# A minibinder against a Roadblock/LAMTOR2 domain protein

The target is a Roadblock/LAMTOR2 domain-containing protein from Thermofilum sp. ex4484_82.

Target sequence: MERFNEIKNFLQKESMNTTGVEAITLVSVEGLPLVSATSLKVDDVAVSAMTSAMLAIGEKASKELERGNLIKILVEGEKGYIVATQVNSSAILTVLTKKNVNLGLIFLKMKQLANKISNLLPKIS

Starting binder, 90 residues: MSKAEKILEAFIKEVRKSGSPEAKKFRKILKEHPEDIRKVYRKFAKKHRTVIKMFDLYVKEGDKEGTEHIMDVMAENLGRAVLRYIREKQ

The site brings together the target's N-terminus and the start of a helix (E2 to N5), a strand and loop stretch (S28 to V35), the loop residue S90, and the C-terminal tail (L121 to S125). The binder meets it mainly with helices 4 and 5 and their adjoining loops.

All structures and binding effects here come from building and evaluating computer models, and none is measured. Each mutant is compared with the template, meaning the best design so far, and its swaps carry forward only if it becomes the new template.

## Helix 4 and the target's tail

The first swap is K53V. In binder helix 4, K53 lies against target P122 and I124 and hydrogen-bonds to the backbone of K123.

Computed binding goes up, and this mutant becomes the template. V53 gives up the hydrogen bond but still touches P122 and I124. A compact, nonpolar side chain probably suits these neighbors, and it has less freedom of motion to lose on binding than lysine does.

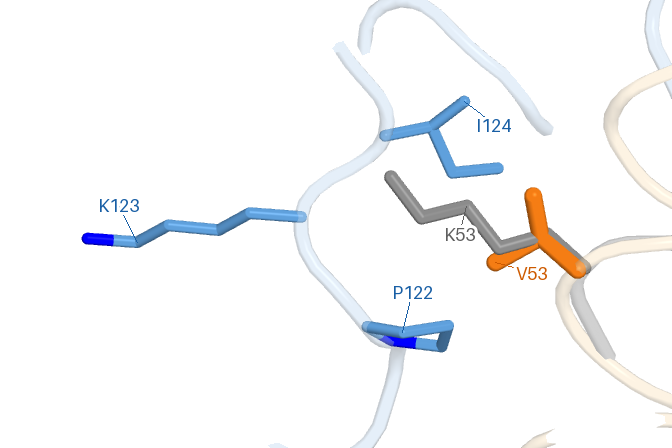
K53V beside target P122, K123 and I124, with the old side chain in gray, the new one in orange and target residues in blue. In every panel, a dashed line is a polar contact in that particular model; the text follows the consensus of the predictions, so the two can differ.

## Across helices 4 and 5

E61S/N77L changes both contacting helices. Binder E61, in helix 4, forms a salt bridge with target R3, while N77, in helix 5, rests on target L32.

The pair is strongly disfavored by the calculation, and no reliable bound arrangement emerges. Serine cannot replace the charge pairing, and leucine removes a polar amide beside L32. Either change could be responsible.

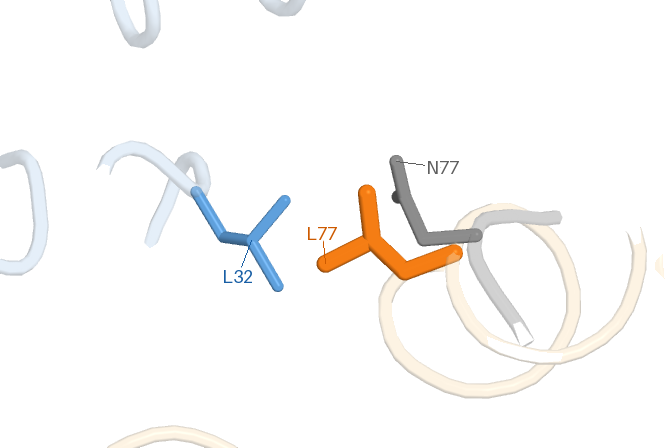
N77L near target L32, with the mutant laid onto the template's pose.

## Binder helices 1 to 3

R27K swaps one positive residue for another in binder helix 2, where R27 has no lasting contact with the target.

Predicted binding is essentially unchanged, so the template stays. K27 also keeps clear of the target, as one might expect of a conservative swap away from the site.

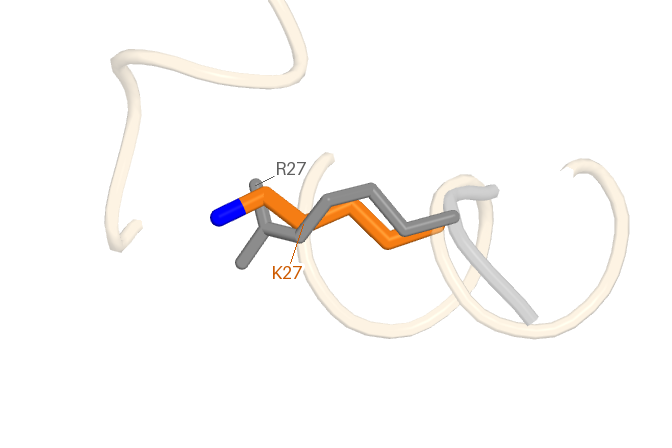
R27K, with no target residue near enough to draw.

Next comes I12L/K47R. Binder I12, in helix 1, makes no consistent target contact, and K47, in helix 3, only grazes target E30.

Computed binding holds about level, and neither swap is kept. L12 remains off the interface, and R47 brushes E30 as lightly as the lysine does.

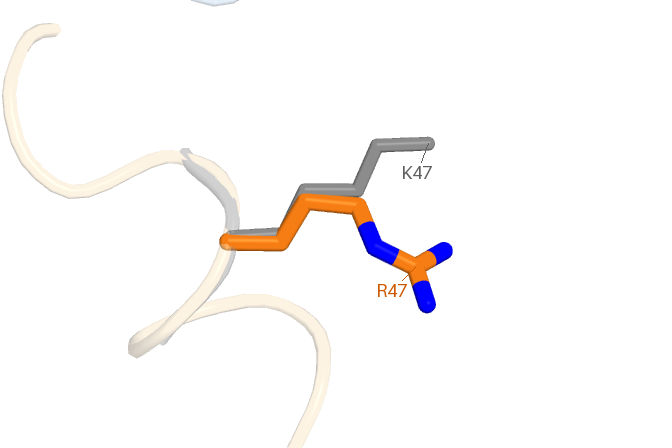
The K47R swap of I12L/K47R, with no target residue in drawing range.

K47R is then tried alone, again replacing the lysine at the fringe of target E30.

The calculation shows no real preference. Arginine can pair well with glutamate, but here the contact stays marginal. Read with the previous mutant, this suggests that I12L and K47R are each close to neutral.

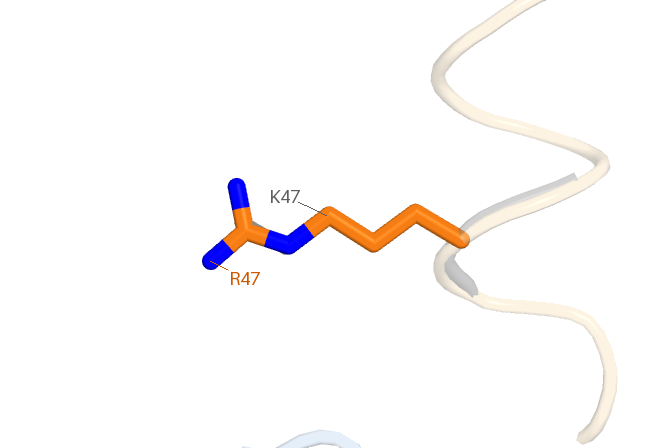
K47R alone, with no target residue close enough to appear.

## The loop facing the target's N-terminus

D63E lengthens an acidic side chain in the loop between binder helices 4 and 5. D63 hydrogen-bonds to the backbone of target R3 and F4, and touches target E2 despite their shared negative charge.

This mutant is expected to be a much weaker binder. E63 gains a salt bridge to R3 and keeps the bond to its backbone, but loses the bond to F4 and remains near E2. Binder K64 and E65 form backbone hydrogen bonds with E2, while helix 4 loses contacts with target R3, L121 and P122. Short aspartate is well suited to capping the exposed backbone NH groups at the start of a helix, and the extra methylene may push this arrangement out of register.

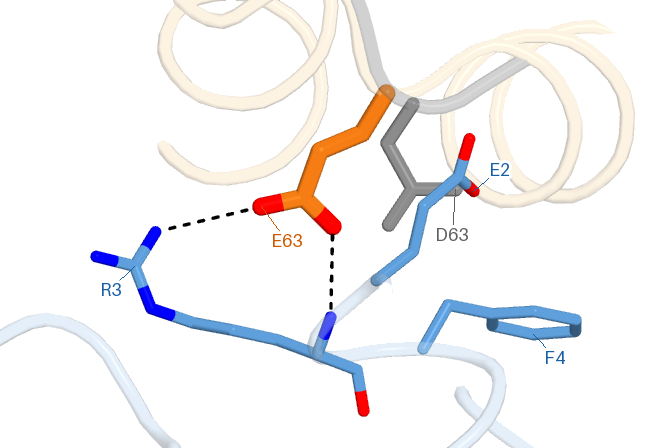
D63E beside target E2, R3 and F4.

## Helix 4 and the loop leading into it

V51T replaces a methyl group with a hydroxyl in binder helix 4, where V51 sits against target L32.

The swap is predicted to diminish binding sharply. T51 still touches L32, and binder D63 even adds a contact with target F4. Valine and threonine have nearly the same shape, so polarity is the likely problem: a hydroxyl pressed against leucine gives up water without gaining a hydrogen-bond partner there.

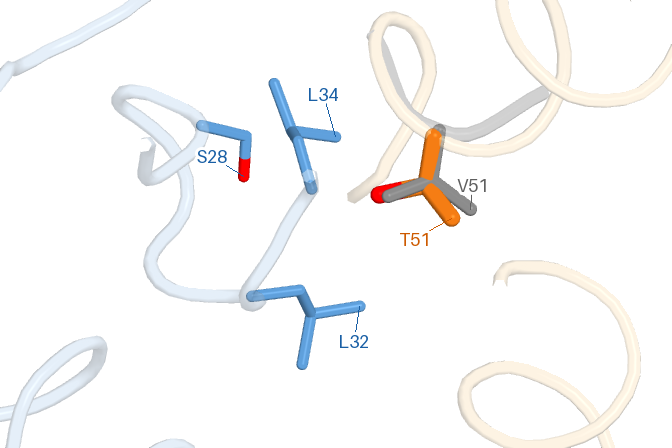
V51T among target S28, L32 and L34.

V53Y puts an aromatic ring in place of the binder valine that touches target P122 and I124.

Predicted binding is weaker, and valine stays. Y53 contacts I124 but not P122, and a new hydrogen bond from binder T50 to the backbone of target S90 is not enough to offset the change. A broad, rigid ring may fit along the tail less easily than a small or flexible side chain.

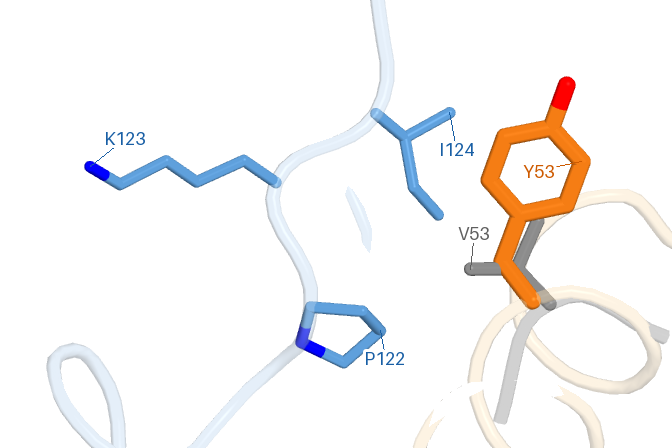
V53Y alongside target P122, K123 and I124.

H48F/T50P alters the entry to binder helix 4. H48, in the preceding loop, touches target E30 and L32. T50 nestles among target S28, L34, S90 and I124 and hydrogen-bonds to E30.

Computed binding goes down steeply, and the models give no trustworthy placement for the binder. Proline lacks both threonine's hydroxyl and a backbone NH, so it cannot donate a hydrogen bond to E30. Phenylalanine also removes a polar ring from beside that glutamate, and this mutant cannot separate the two effects.

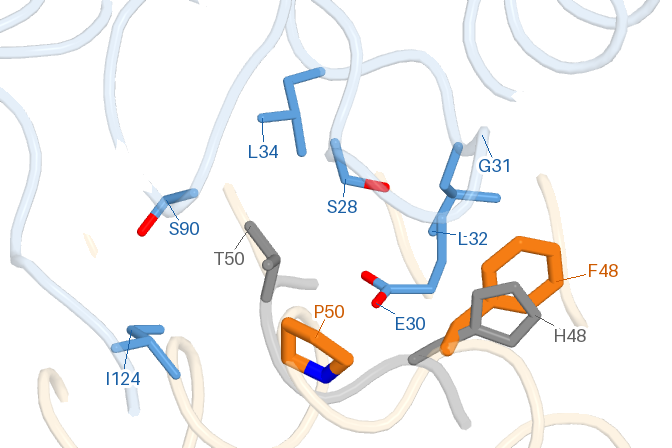
T50P and H48F with target residues including S28, E30, L32 and S90.

## Helix 5 and the ends of helix 4

K64R/H69F makes two swaps in binder helix 5. K64 has only a glancing contact with target E2, whereas H69 leans on target F4 and hydrogen-bonds to the backbone of L34.

The calculation disfavors this mutant. R64 remains peripheral. F69 spreads over target F4, P33, L34, V35 and S36 but cannot make the hydrogen bond, and binder V53 and Y58 lose touch with target P122 and R3, respectively. Broader packing may be a poor trade for a specific polar anchor, although H69F is not tested alone.

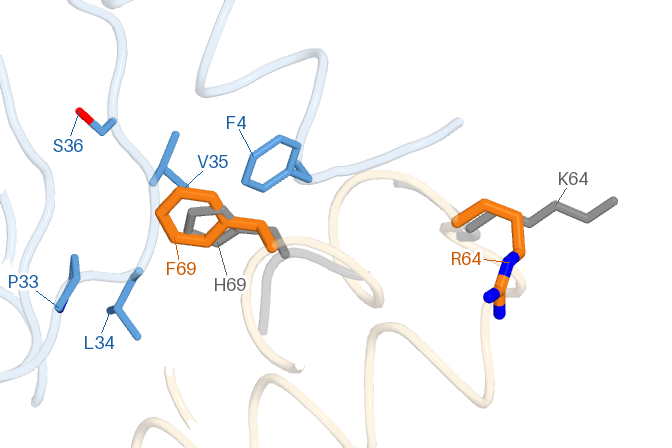
H69F and K64R, with target F4 and P33 through S36.

In H48F/E65R, the binder histidine against target E30 and L32 again becomes phenylalanine. The other swap reverses the charge of helix 5 residue E65, which touches target F4 and hydrogen-bonds to N5.

Predicted binding is far weaker. Both new residues keep the old contacts, but R65 now sits near the positive charge of target K8, making repulsion a plausible cause. H48F has also appeared in both of these poorly performing pairs, so it may share the blame.

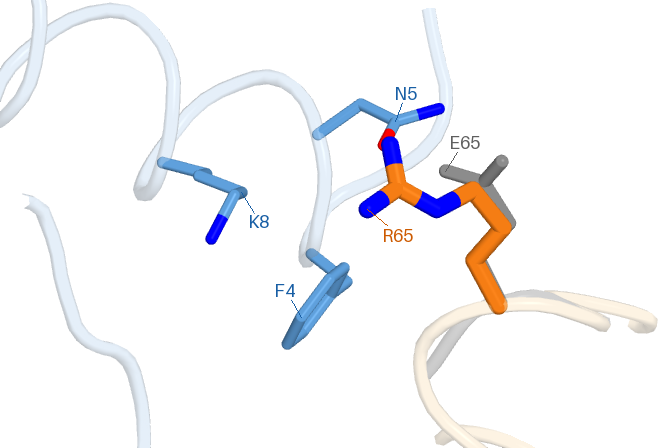
The E65R swap of H48F/E65R near target F4, N5 and K8.

I70K introduces a charge in binder helix 5, where I70 only lightly touches target L34.

A much weaker binder is expected, with no dependable bound pose. The light contact says little about such a large effect. One possibility is that lysine's charge is costly near the nonpolar target residues F4 and L34; another is that isoleucine supports the binder's own packing.

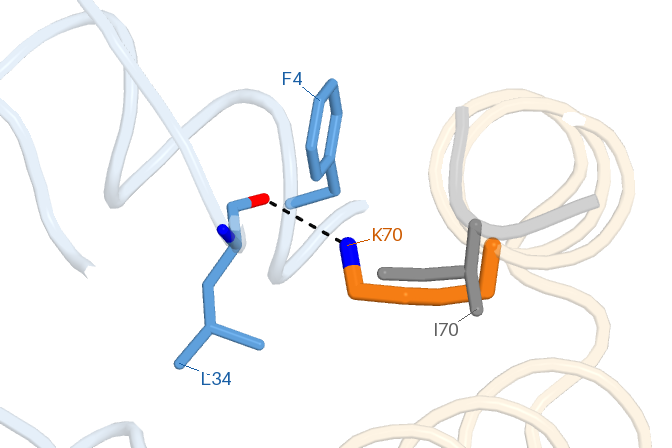
I70K near target F4 and L34.

R49K is a conservative swap at the start of binder helix 4. R49 lies along target I124 and S125 and hydrogen-bonds to the S125 backbone.

Computed binding barely moves, and the template keeps arginine. K49 preserves the I124 contact and the hydrogen bond, suggesting that either long, positive side chain can serve here.

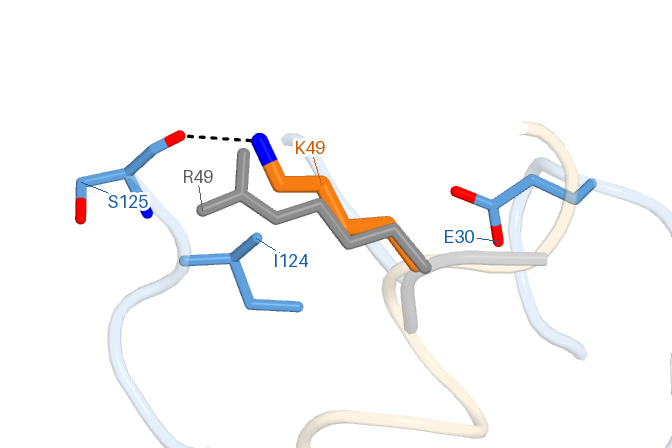
R49K with target E30, I124 and S125.

## Between the target's tail and its F4–L34 surface

V53K/Y58F restores the original lysine and removes a hydroxyl farther along binder helix 4. In the template, V53 touches target P122 and I124, and Y58 rests against target R3 and F4.

The pair is predicted to boost binding greatly, and it becomes the template. F58 keeps R3 and F4 and also reaches P122. K53 touches I124 and now hydrogen-bonds to the S125 backbone. Elsewhere, binder F44 meets target L32, M54 meets I124, and T50 adds a backbone hydrogen bond with E30, while T50, M54 and L57 lose contacts with target L34, L121 and R3, respectively.

With lysine restored, this mutant differs from the start only by Y58F, so that swap accounts for the gain over the starting design. Shedding the hydroxyl probably lets the ring settle between target F4 and P122 without burying a polar group. Whether valine or lysine at 53 works better alongside F58 remains untested.

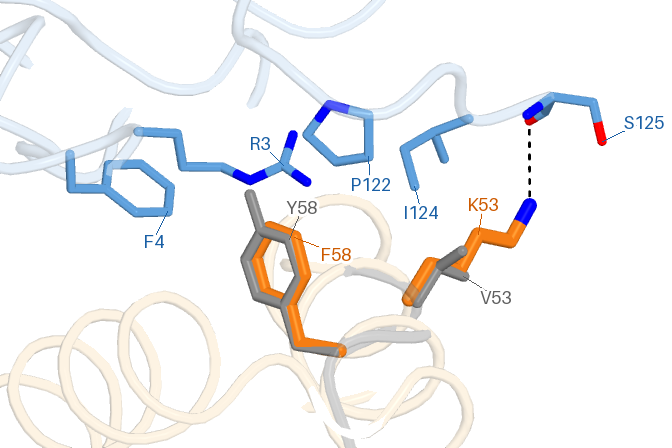
Y58F and V53K with target R3, F4, P122, I124 and S125, the old binder laid onto the new pose.

V73F enlarges a nonpolar residue in binder helix 5. In the new template, V73 sits on target L34.

Computed binding goes down by a wide margin. F73 touches target P33 instead. Binder M54 shifts from target I124 toward L34 and L121, F44 leaves L32, and F58 leaves P122. The ring seems too bulky for this spot, unsettling contacts across the interface.

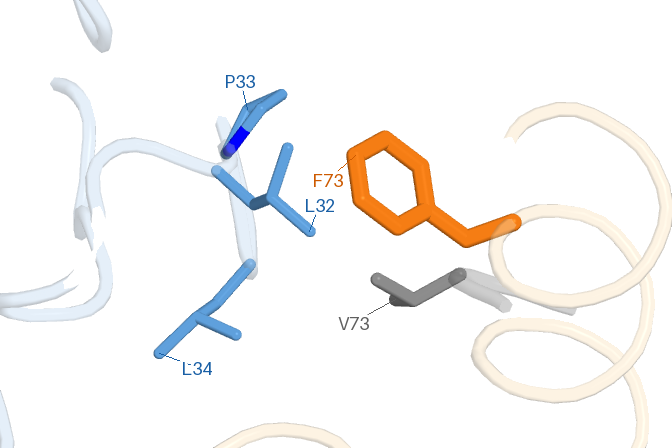
V73F beside target L32, P33 and L34.

F58V/G66A shrinks one binder side chain and adds a methyl group nearby. F58 touches target R3, F4 and P122, while G66, in helix 5, scarcely reaches F4.

Predicted binding is about the same, so the template stands. V58 retains only P122, but A66 now presses on F4 and binder E61 forms a salt bridge with R3. These gains may compensate for the missing ring, so the result does not show that F58V alone would be harmless.

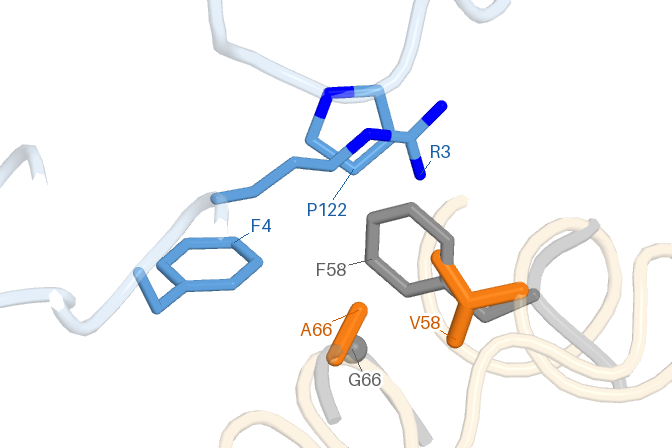
F58V and G66A with target R3, F4 and P122.

## The resulting complex

The best design is the V53K/Y58F mutant, whose only net change from the start is Y58F. It is expected to be a much stronger binder than the starting design, and its interface is modelled with confidence.

Final binder sequence: MSKAEKILEAFIKEVRKSGSPEAKKFRKILKEHPEDIRKVYRKFAKKHRTVIKMFDLFVKEGDKEGTEHIMDVMAENLGRAVLRYIREKQ

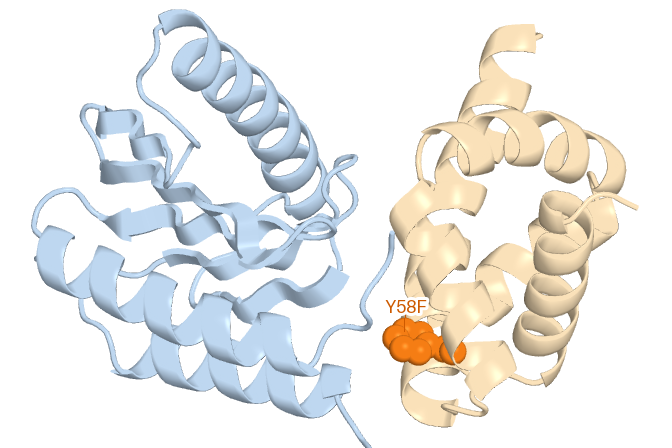
The whole final complex, with the target in pale blue, the binder in pale orange and the side chain that differs from the start as orange spheres.

## What this target wants

The predictions favor closely fitted nonpolar side chains against target F4, L32, L34, P122 and I124. On the binder, that means phenylalanine over tyrosine at 58, valine at 51 and 73, and isoleucine at 70, with M54 and L57 covering the target's tail. Valine at 58 is tolerated when paired with A66. Position 53 accommodates valine or lysine, and 49 takes arginine or lysine.

Around this packing, the calculations favor keeping the short acidic D63 near target R3. They also support retaining binder H48 and T50 by target E30, E65 at the start of the target helix, H69 at the L34 backbone, and E61 and N77, though these are changed only in pairs.

The swaps to avoid, by these predictions, put a hydroxyl at 51, a charge at 70, a large ring at 53 or 73, or a longer acid at 63. Proline at 50 and a positive charge near target K8 are also suspect. Conservative swaps away from the site offer no clear predicted gain.